# Fitting a nanobody to a Virgibacillus N-acetyltransferase domain protein

A surface that mixes long, charged side chains with exposed hydrophobic ones poses a double problem: a binder has to cover the nonpolar atoms without stripping water from polar groups and leaving them unpaired. The site considered here, on an N-acetyltransferase domain-containing protein from Virgibacillus, presented such a mixture across helix, strand and loop.

Target sequence: MYKIREALKSDYQVIKQLDGSEKNMHLNVNDSILEENIYKKSLCNSNSRWFLVEKSLEVKAFLFFLVDREKKVVEIKKFTINDSDKKKGLNEHLYRKVEQFAILQGMKSMRAEISADHLDVIDFFERKGWNYKNNRYEKYLK

Starting nanobody: QVQLQESGGGLVQAGGSLRLSCAASGSGISIDDAGWYRQAPGKQREFVAISDVRLTAYAGSVKGRFTISRDNAKNTVYLQMNSLEPEDTAVYYCNVLQGIGDYWGQGTQVTVSA

Predicted starting complex, target first:
């Protein structure tokens, strides 16, 4: 049974492994190495969130986003789906949970940078009503 | 597996009230993450009200007039709609998120006449 939960400090190794695999679906090209202390500090900030999908205690996907409460914007920074699970609809459910979170928190919009050559990812976001503007994708939450 | 059935729609004059119900059924059902959406002809579906166990949000166009609630004993989500306006005319859909499940009802028509 798949479930969605927020990340814990103990999830660092599996997130690092998912983030570093070139086979997995990713939002954009990510050359940054996810450093453990930076990850753990991000969990201490309520405006820095990691939502995970797991099955049988195995993490299969994650979405990392930042909340800008002044501008009322959620910025998706990382969105990664395990290659073997890409066709299970995990991107749909994880996205829906984060969008619902943004709406419940009173956010005005969501933003993301998406690599131009990630056509399937672009198509996914465009089907969700996102539009390209000012060198990034965004969606207004009315 | 969750199944949702809306009811309570119909024709009402402007200024009137309706209460929509969404009965949820299925093994292991939870309505903790629930919402109402609507779709007018020729328009995209838009959120109306969503709620989890802590927070509730309303679309700006319905705030103060509509109230989402739930009865966990009956596994039912409600939308109380007061001071209805013709612009509220739409098919209203119940939505429940449970785990990775994204469940939708068939919809119920609400028509508000001047």
């Amino acid at each position: 049974m798949y479930k969605i939960r927020e990340a814990l400090k103990s999830d660092y190794q599996v997130i690092k492994q998912l983030d570093g695999s070139e086979k997995n679906m990713h939002l954009n090209v990510n050359d940054s190495i996810l450093e453990e202390n930076i990850y753990k500090k991000s969990l201490c900030n309520s405006n820095s969130r990691w939502f995970l999908v797991e099955k049988s205690l195995e993490v299969k996907a994650f979405l990392f986003f930042l909340v800008d409460r002044e501008k009322k914007v959620v910025e998706i920074k990382k969105f990664t789906i395990n290659d073997s699970d890409k066709k299970k609809g995990l991107n749909e459910h994880l996205y829906r949970k984060v969008e619902q979170f943004a709406i419940l928190q009173g956010m005005k919009s969501m933003r993301a940078e998406i690599s131009a050559d990630h056509l399937d990812v672009i198509d996914f976001f465009e089907r969700k009503g996102w539009n390209y503007k000012n060198n990034r994708y965004e969606k207004y939450l009315k | 597996q969750v199944q949702l059935q809306e009811s309570g729609g119909g024709l009402v004059q402007a200024g009137g009230s309706l209460r929509l119900s969404c009965a949820a059924s299925g093994s292991g059902i939870s309505i903790d993450d629930a919402g109402w959406y609507r779709q007018a002809p020729g328009k995209q579906r838009e959120f109306v009200a969503i709620s989890d166990v802590r927070l509730t949000a309303y679309a700006g166009s319905v705030k103060g007039r509509f109230t989402i609630s739930r009865d966990n004993a009956k596994n039912t989500v409600y939308l109380q709609m007061n001071s209805l306006e013709p612009e509220d005319t739409a098919v209203y859909y119940c939505n429940v998120l449970q785990g990775i499940g994204d469940y939708w009802g068939q919809g119920t028509q609400v028509t508000v006449s001047a």

All structures were computed, and each mutation's effect on binding was likewise calculated rather than measured. Residues are numbered sequentially along each chain, not by an antibody scheme. Each candidate was compared with the baseline, the best design up to that point.

## 1. I50M

I50M, in the nanobody's CDR2, ranked worse than the starting design. Methionine kept the position hydrophobic but replaced a branched side chain with a longer, more flexible one. Neither the starting design nor this candidate could be placed reliably on the target, so contacts could not explain the difference.

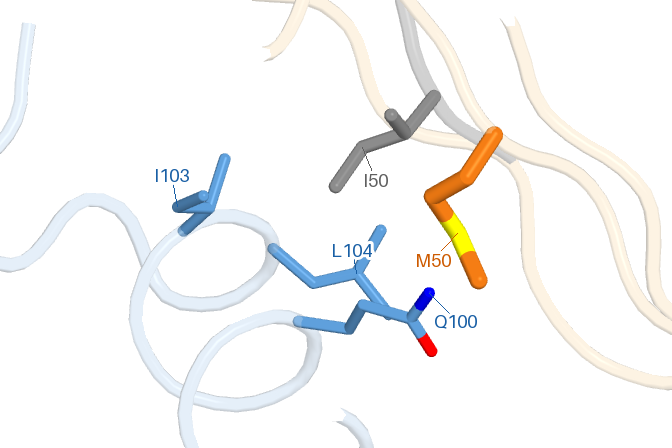
Close-up of I50M, with the old side chain in gray, the new one in orange and target residues Gln100, Ile103 and Leu104 in blue. Dashes in these pictures mark polar contacts in a single prediction; a bond that most other predictions lack is treated as absent in the text.

## 2. G99L

The predicted effect of G99L, in CDR3, was negative. Leucine added a bulky nonpolar group and removed some of the backbone freedom peculiar to glycine. With no dependable model of either complex, it was unclear which change mattered.

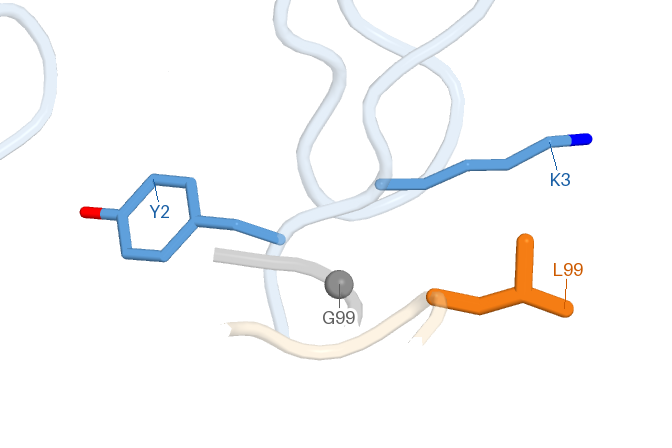
The G99L mutation, shown with target residues Tyr2 and Lys3.

## 3. L55F

With L55F in CDR2, predicted binding was weaker. A flat aromatic ring needs a differently shaped space from leucine, although both are hydrophobic. The binding geometry remained uncertain, so no particular clash could be identified.

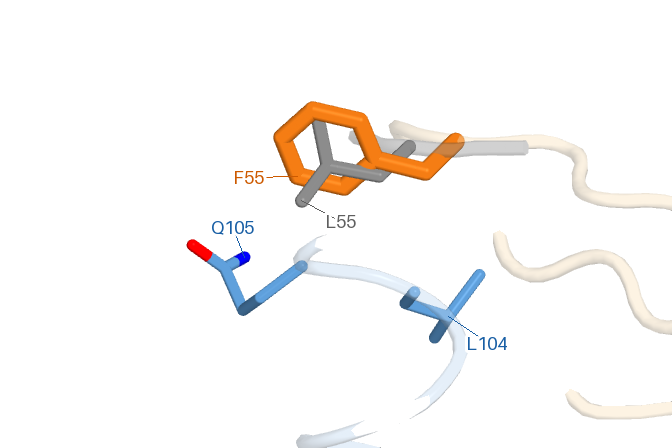
L55F alongside the target's Leu104 and Gln105.

## 4. L97Q

The CDR3 mutation L97Q came out behind in the prediction. It exchanged a hydrocarbon side chain for an amide, which is costly to bury without hydrogen-bond partners. Lost hydrophobic character was a possible cause, but neither version gave a trustworthy pose to confirm it.

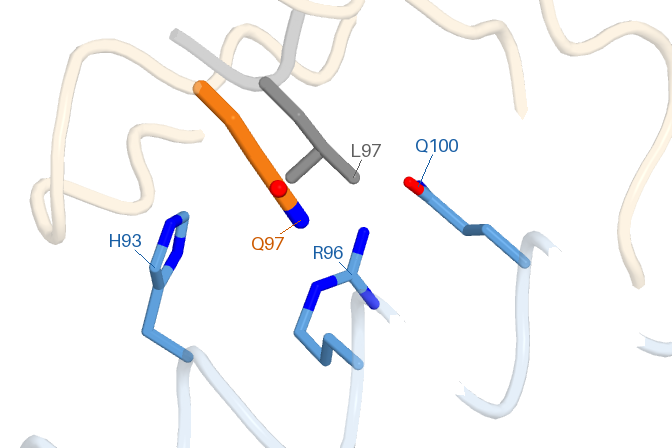
Close-up of L97Q with target residues His93, Arg96 and Gln100.

## 5. I50T

I50T ranked worse than the baseline, which was still the starting design. Threonine preserved the branching of this CDR2 residue while making it smaller and more polar. Together with I50M, this suggested that both the shape and the hydrophobicity of isoleucine were useful, though there were no reliable contacts to check.

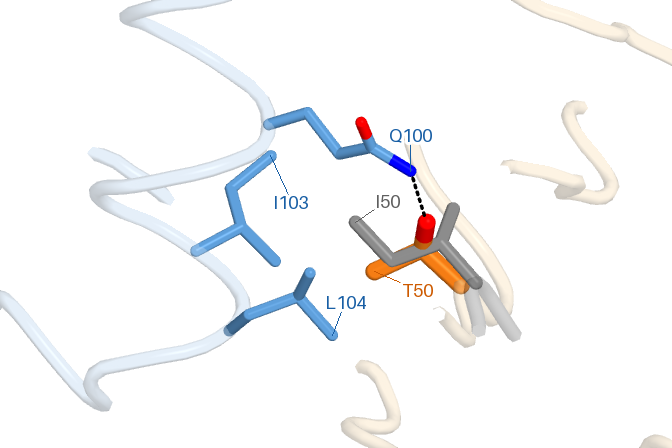
I50T, drawn with Gln100, Ile103 and Leu104 of the target.

## 6. G101K

Predicted binding weakened with G101K. The mutation put a long, positively charged side chain on a CDR3 position that had carried none. The nanobody's placement stayed unresolved, leaving the effects of charge, bulk and loop shape inseparable.

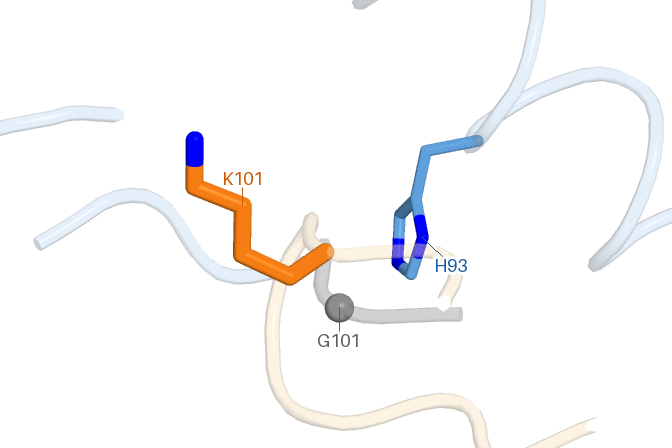
The G101K mutation and the target's His93.

## 7. D52S

D52S, in CDR2, had a negative predicted effect. Serine could still form hydrogen bonds, but it lacked the charge and reach of aspartate. The models were too uncertain to show whether an interaction had been lost.

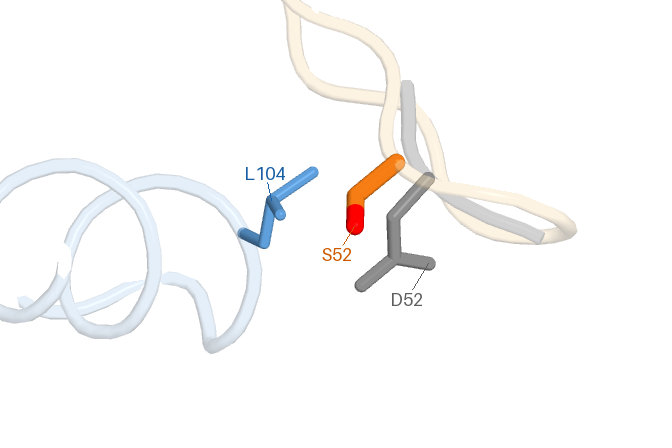
Close-up of D52S with target residue Leu104.

## 8. S51D

At the neighboring CDR2 position, S51D also ranked worse. It replaced a small hydroxyl side chain with a carboxylate, again without yielding a credible pose. Since adding an acid here and removing one next door had both been unfavorable, the loop's net charge alone seemed a poor guide.

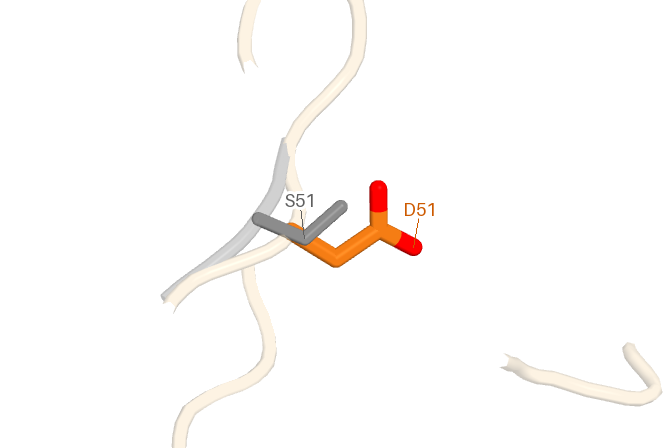
S51D, with the old binder laid onto the new pose and no target residue near enough to be drawn.

## 9. D102Y

The candidate carrying D102Y came out behind in the prediction. A compact acid in CDR3 became a large, neutral aromatic residue. Neither complex was defined well enough to tell whether the missing charge or the added volume was responsible.

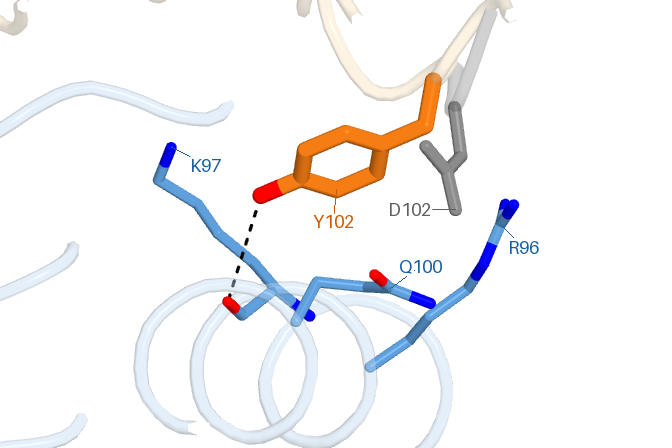
D102Y, with the old binder superimposed on the new pose and target residues Arg96, Lys97 and Gln100 shown.

## 10. G101A

G101A gave weaker predicted binding, leaving the starting design as the baseline. Alanine added only a methyl group, yet it was disfavored, as lysine had been. CDR3 may therefore have benefited from glycine's flexibility or small size here, an inference made without a settled structure.

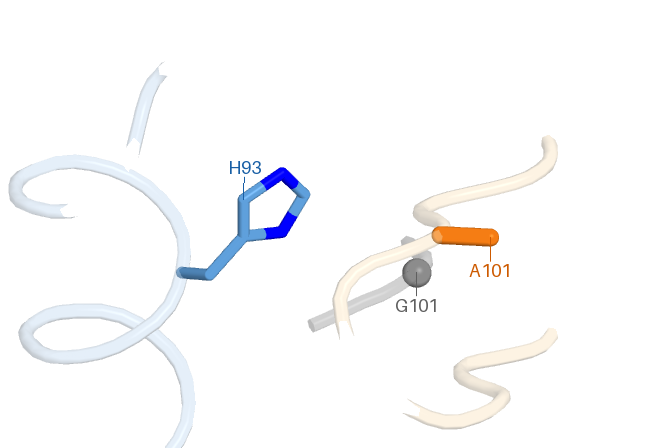
G101A, shown with His93 of the target.

## 11. D33N

The CDR1 mutation D33N ranked better and became the new baseline. Whereas the starting design had no reliable placement, this candidate had a defined pose, in which the nanobody's Asn33 hydrogen-bonded to Gln100 on a target helix.

Asparagine is almost the same size as aspartate, but it is neutral and its side chain can donate hydrogen bonds as well as accept them. That plausibly made it a better partner for the glutamine amide and easier to desolvate. The comparison could not separate the new bond from the removal of charge.

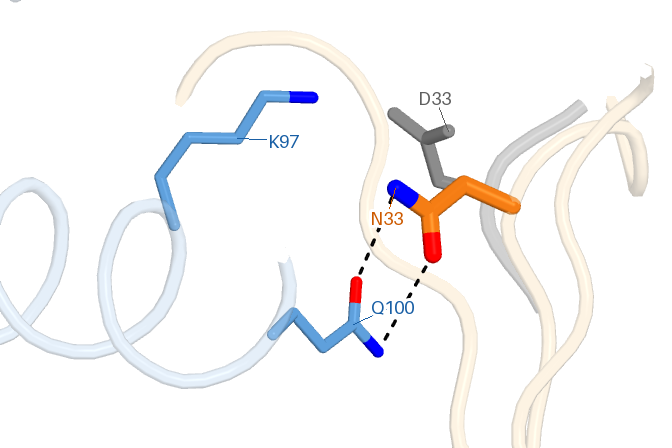
Close-up of D33N with target residues Lys97 and Gln100.

## 12. L97S

On the D33N baseline, L97S made predicted binding far weaker. The nanobody's Leu97 had rested against the target's Arg96 and Gln100; with serine in its place, the complex no longer had a dependable pose.

Arginine and glutamine have polar tips, but their methylene stems offer a surface for hydrophobic packing. Serine was probably too short and polar to cover it. The earlier L97Q result also fitted a need for nonpolar bulk at this CDR3 position, and leucine was retained.

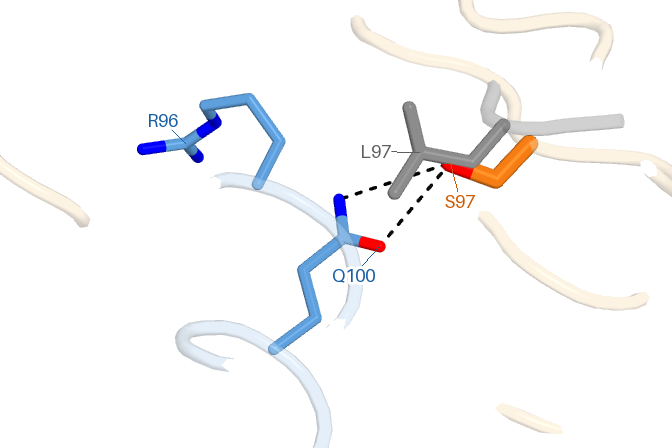
L97S beside the target's Arg96 and Gln100.

## 13. G99P

G99P came out far ahead in the prediction and was carried forward with D33N. Gly99 in CDR3 had only grazed the target's Ile4, whereas Pro99 formed a main-chain hydrogen bond with the backbone of that strand residue. Proline has no backbone NH, so its carbonyl would have been the acceptor.

Nearby contacts shifted too. The nanobody's Leu97 gained packing against the target's Lys97, and its Gln98 gained a backbone hydrogen bond to the target's His93. Meanwhile, the nanobody's Ile100 lost its packing against target residues Tyr2 and His93, along with its own backbone hydrogen bond to His93.

The proline ring may have steered the loop into a better-fitting arrangement. Added hydrophobicity seemed a less likely explanation given G99L, although that mutation had been tested without D33N.

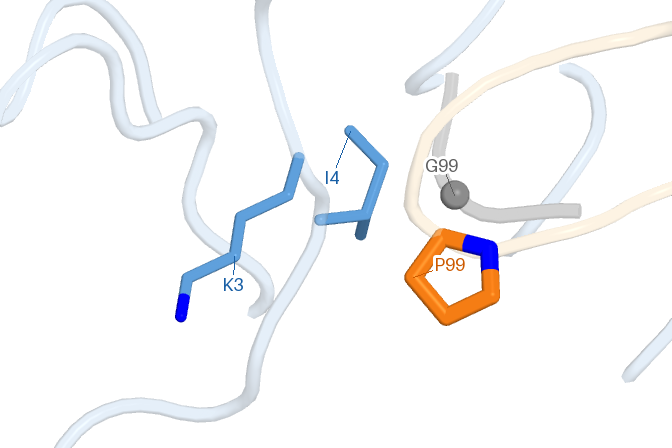
The G99P mutation with target residues Lys3 and Ile4.

## 14. P99K

The predicted effect of P99K was strongly negative, and the baseline remained D33N/G99P. The pose that had included the backbone bond to the target's Ile4 gave way to an uncertain placement.

Lysine removed proline's constraint on CDR3 and brought a positive charge toward a region containing the target's Lys3, Arg96 and Lys97. Either a looser loop or electrostatic repulsion could have contributed, and this candidate alone could not distinguish them.

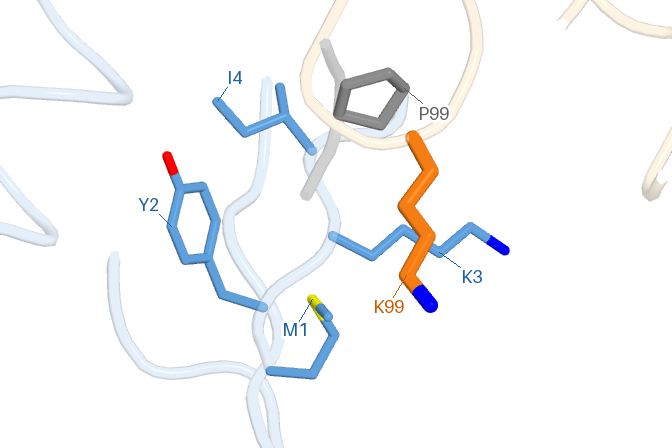
P99K, drawn with the target's Met1, Tyr2, Lys3 and Ile4.

## 15. P99E

Predicted binding was stronger with P99E, which was adopted into the baseline. The nanobody's Glu99 kept the main-chain hydrogen bond to the target's Ile4, added packing against that residue and formed a salt bridge with the target's Lys97.

The backbone bond therefore did not require proline. Glutamate and lysine are both flexible, so their opposite outcomes pointed to charge as the likely difference. One reading covered the whole series: proline helped through loop shape, glutamate helped through packing and charge pairing, and lysine was repelled. Glycine, and leucine on the earlier background, offered neither the ring nor the complementary charge.

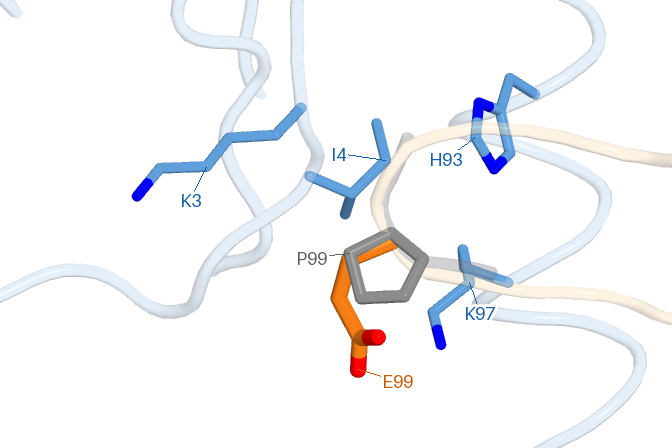
Close-up of P99E with target residues Lys3, Ile4, His93 and Lys97.

## What this target wants from a binder

The best design overall was D33N/G99E, which ranked far better than the starting nanobody and had a confidently predicted interface.

Final sequence: QVQLQESGGGLVQAGGSLRLSCAASGSGISIDNAGWYRQAPGKQREFVAISDVRLTAYAGSVKGRFTISRDNAKNTVYLQMNSLEPEDTAVYYCNVLQEIGDYWGQGTQVTVSA

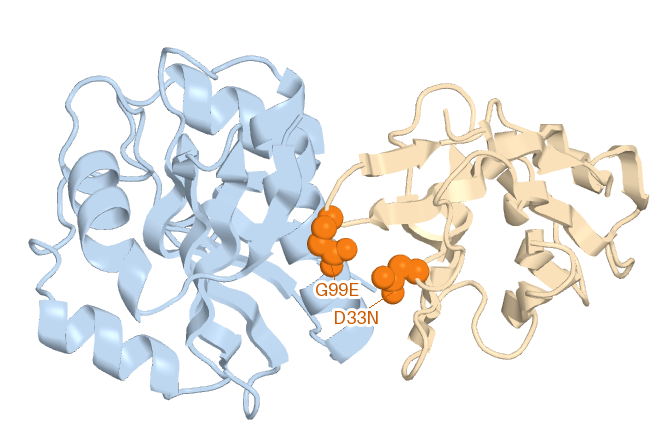
The whole final complex, with the target in pale blue, the binder in pale orange and the side chains that differ from the start as orange spheres.

The predictions favored acidic and polar partners for the target's basic helical residues, backed by nonpolar packing. In the final model, the target's Arg96 formed a salt bridge with the nanobody's Asp102, hydrogen-bonded to its Tyr37 and Asn95, and lay against its Trp104. The nanobody's Leu97 spanned target residues Arg96, Lys97 and Gln100.

At nanobody position 99, the preferred residue was glutamate, which linked the target's Ile4 and Lys97, while the adjacent Gln98 made a backbone hydrogen bond to the target's His93. A neutral amide was favored over an acid at position 33, although the Asn33 bond to the target's Gln100 was not among the final contacts.

The target's hydrophobic pair, Ile103 and Leu104, was covered mainly by CDR2. The nanobody's Ile50 and Ala57 contacted both, Asp52 and Leu55 lay against Leu104, and framework Phe47 met Ile103.

The predictions argued most strongly against lysine at nanobody position 99 and a small polar residue at position 97. They also favored keeping the nanobody's Ile50, Ser51, Asp52, Leu55, Gly101 and Asp102 over the replacements tried, but those comparisons were made without a reliable pose and offered less certain guidance.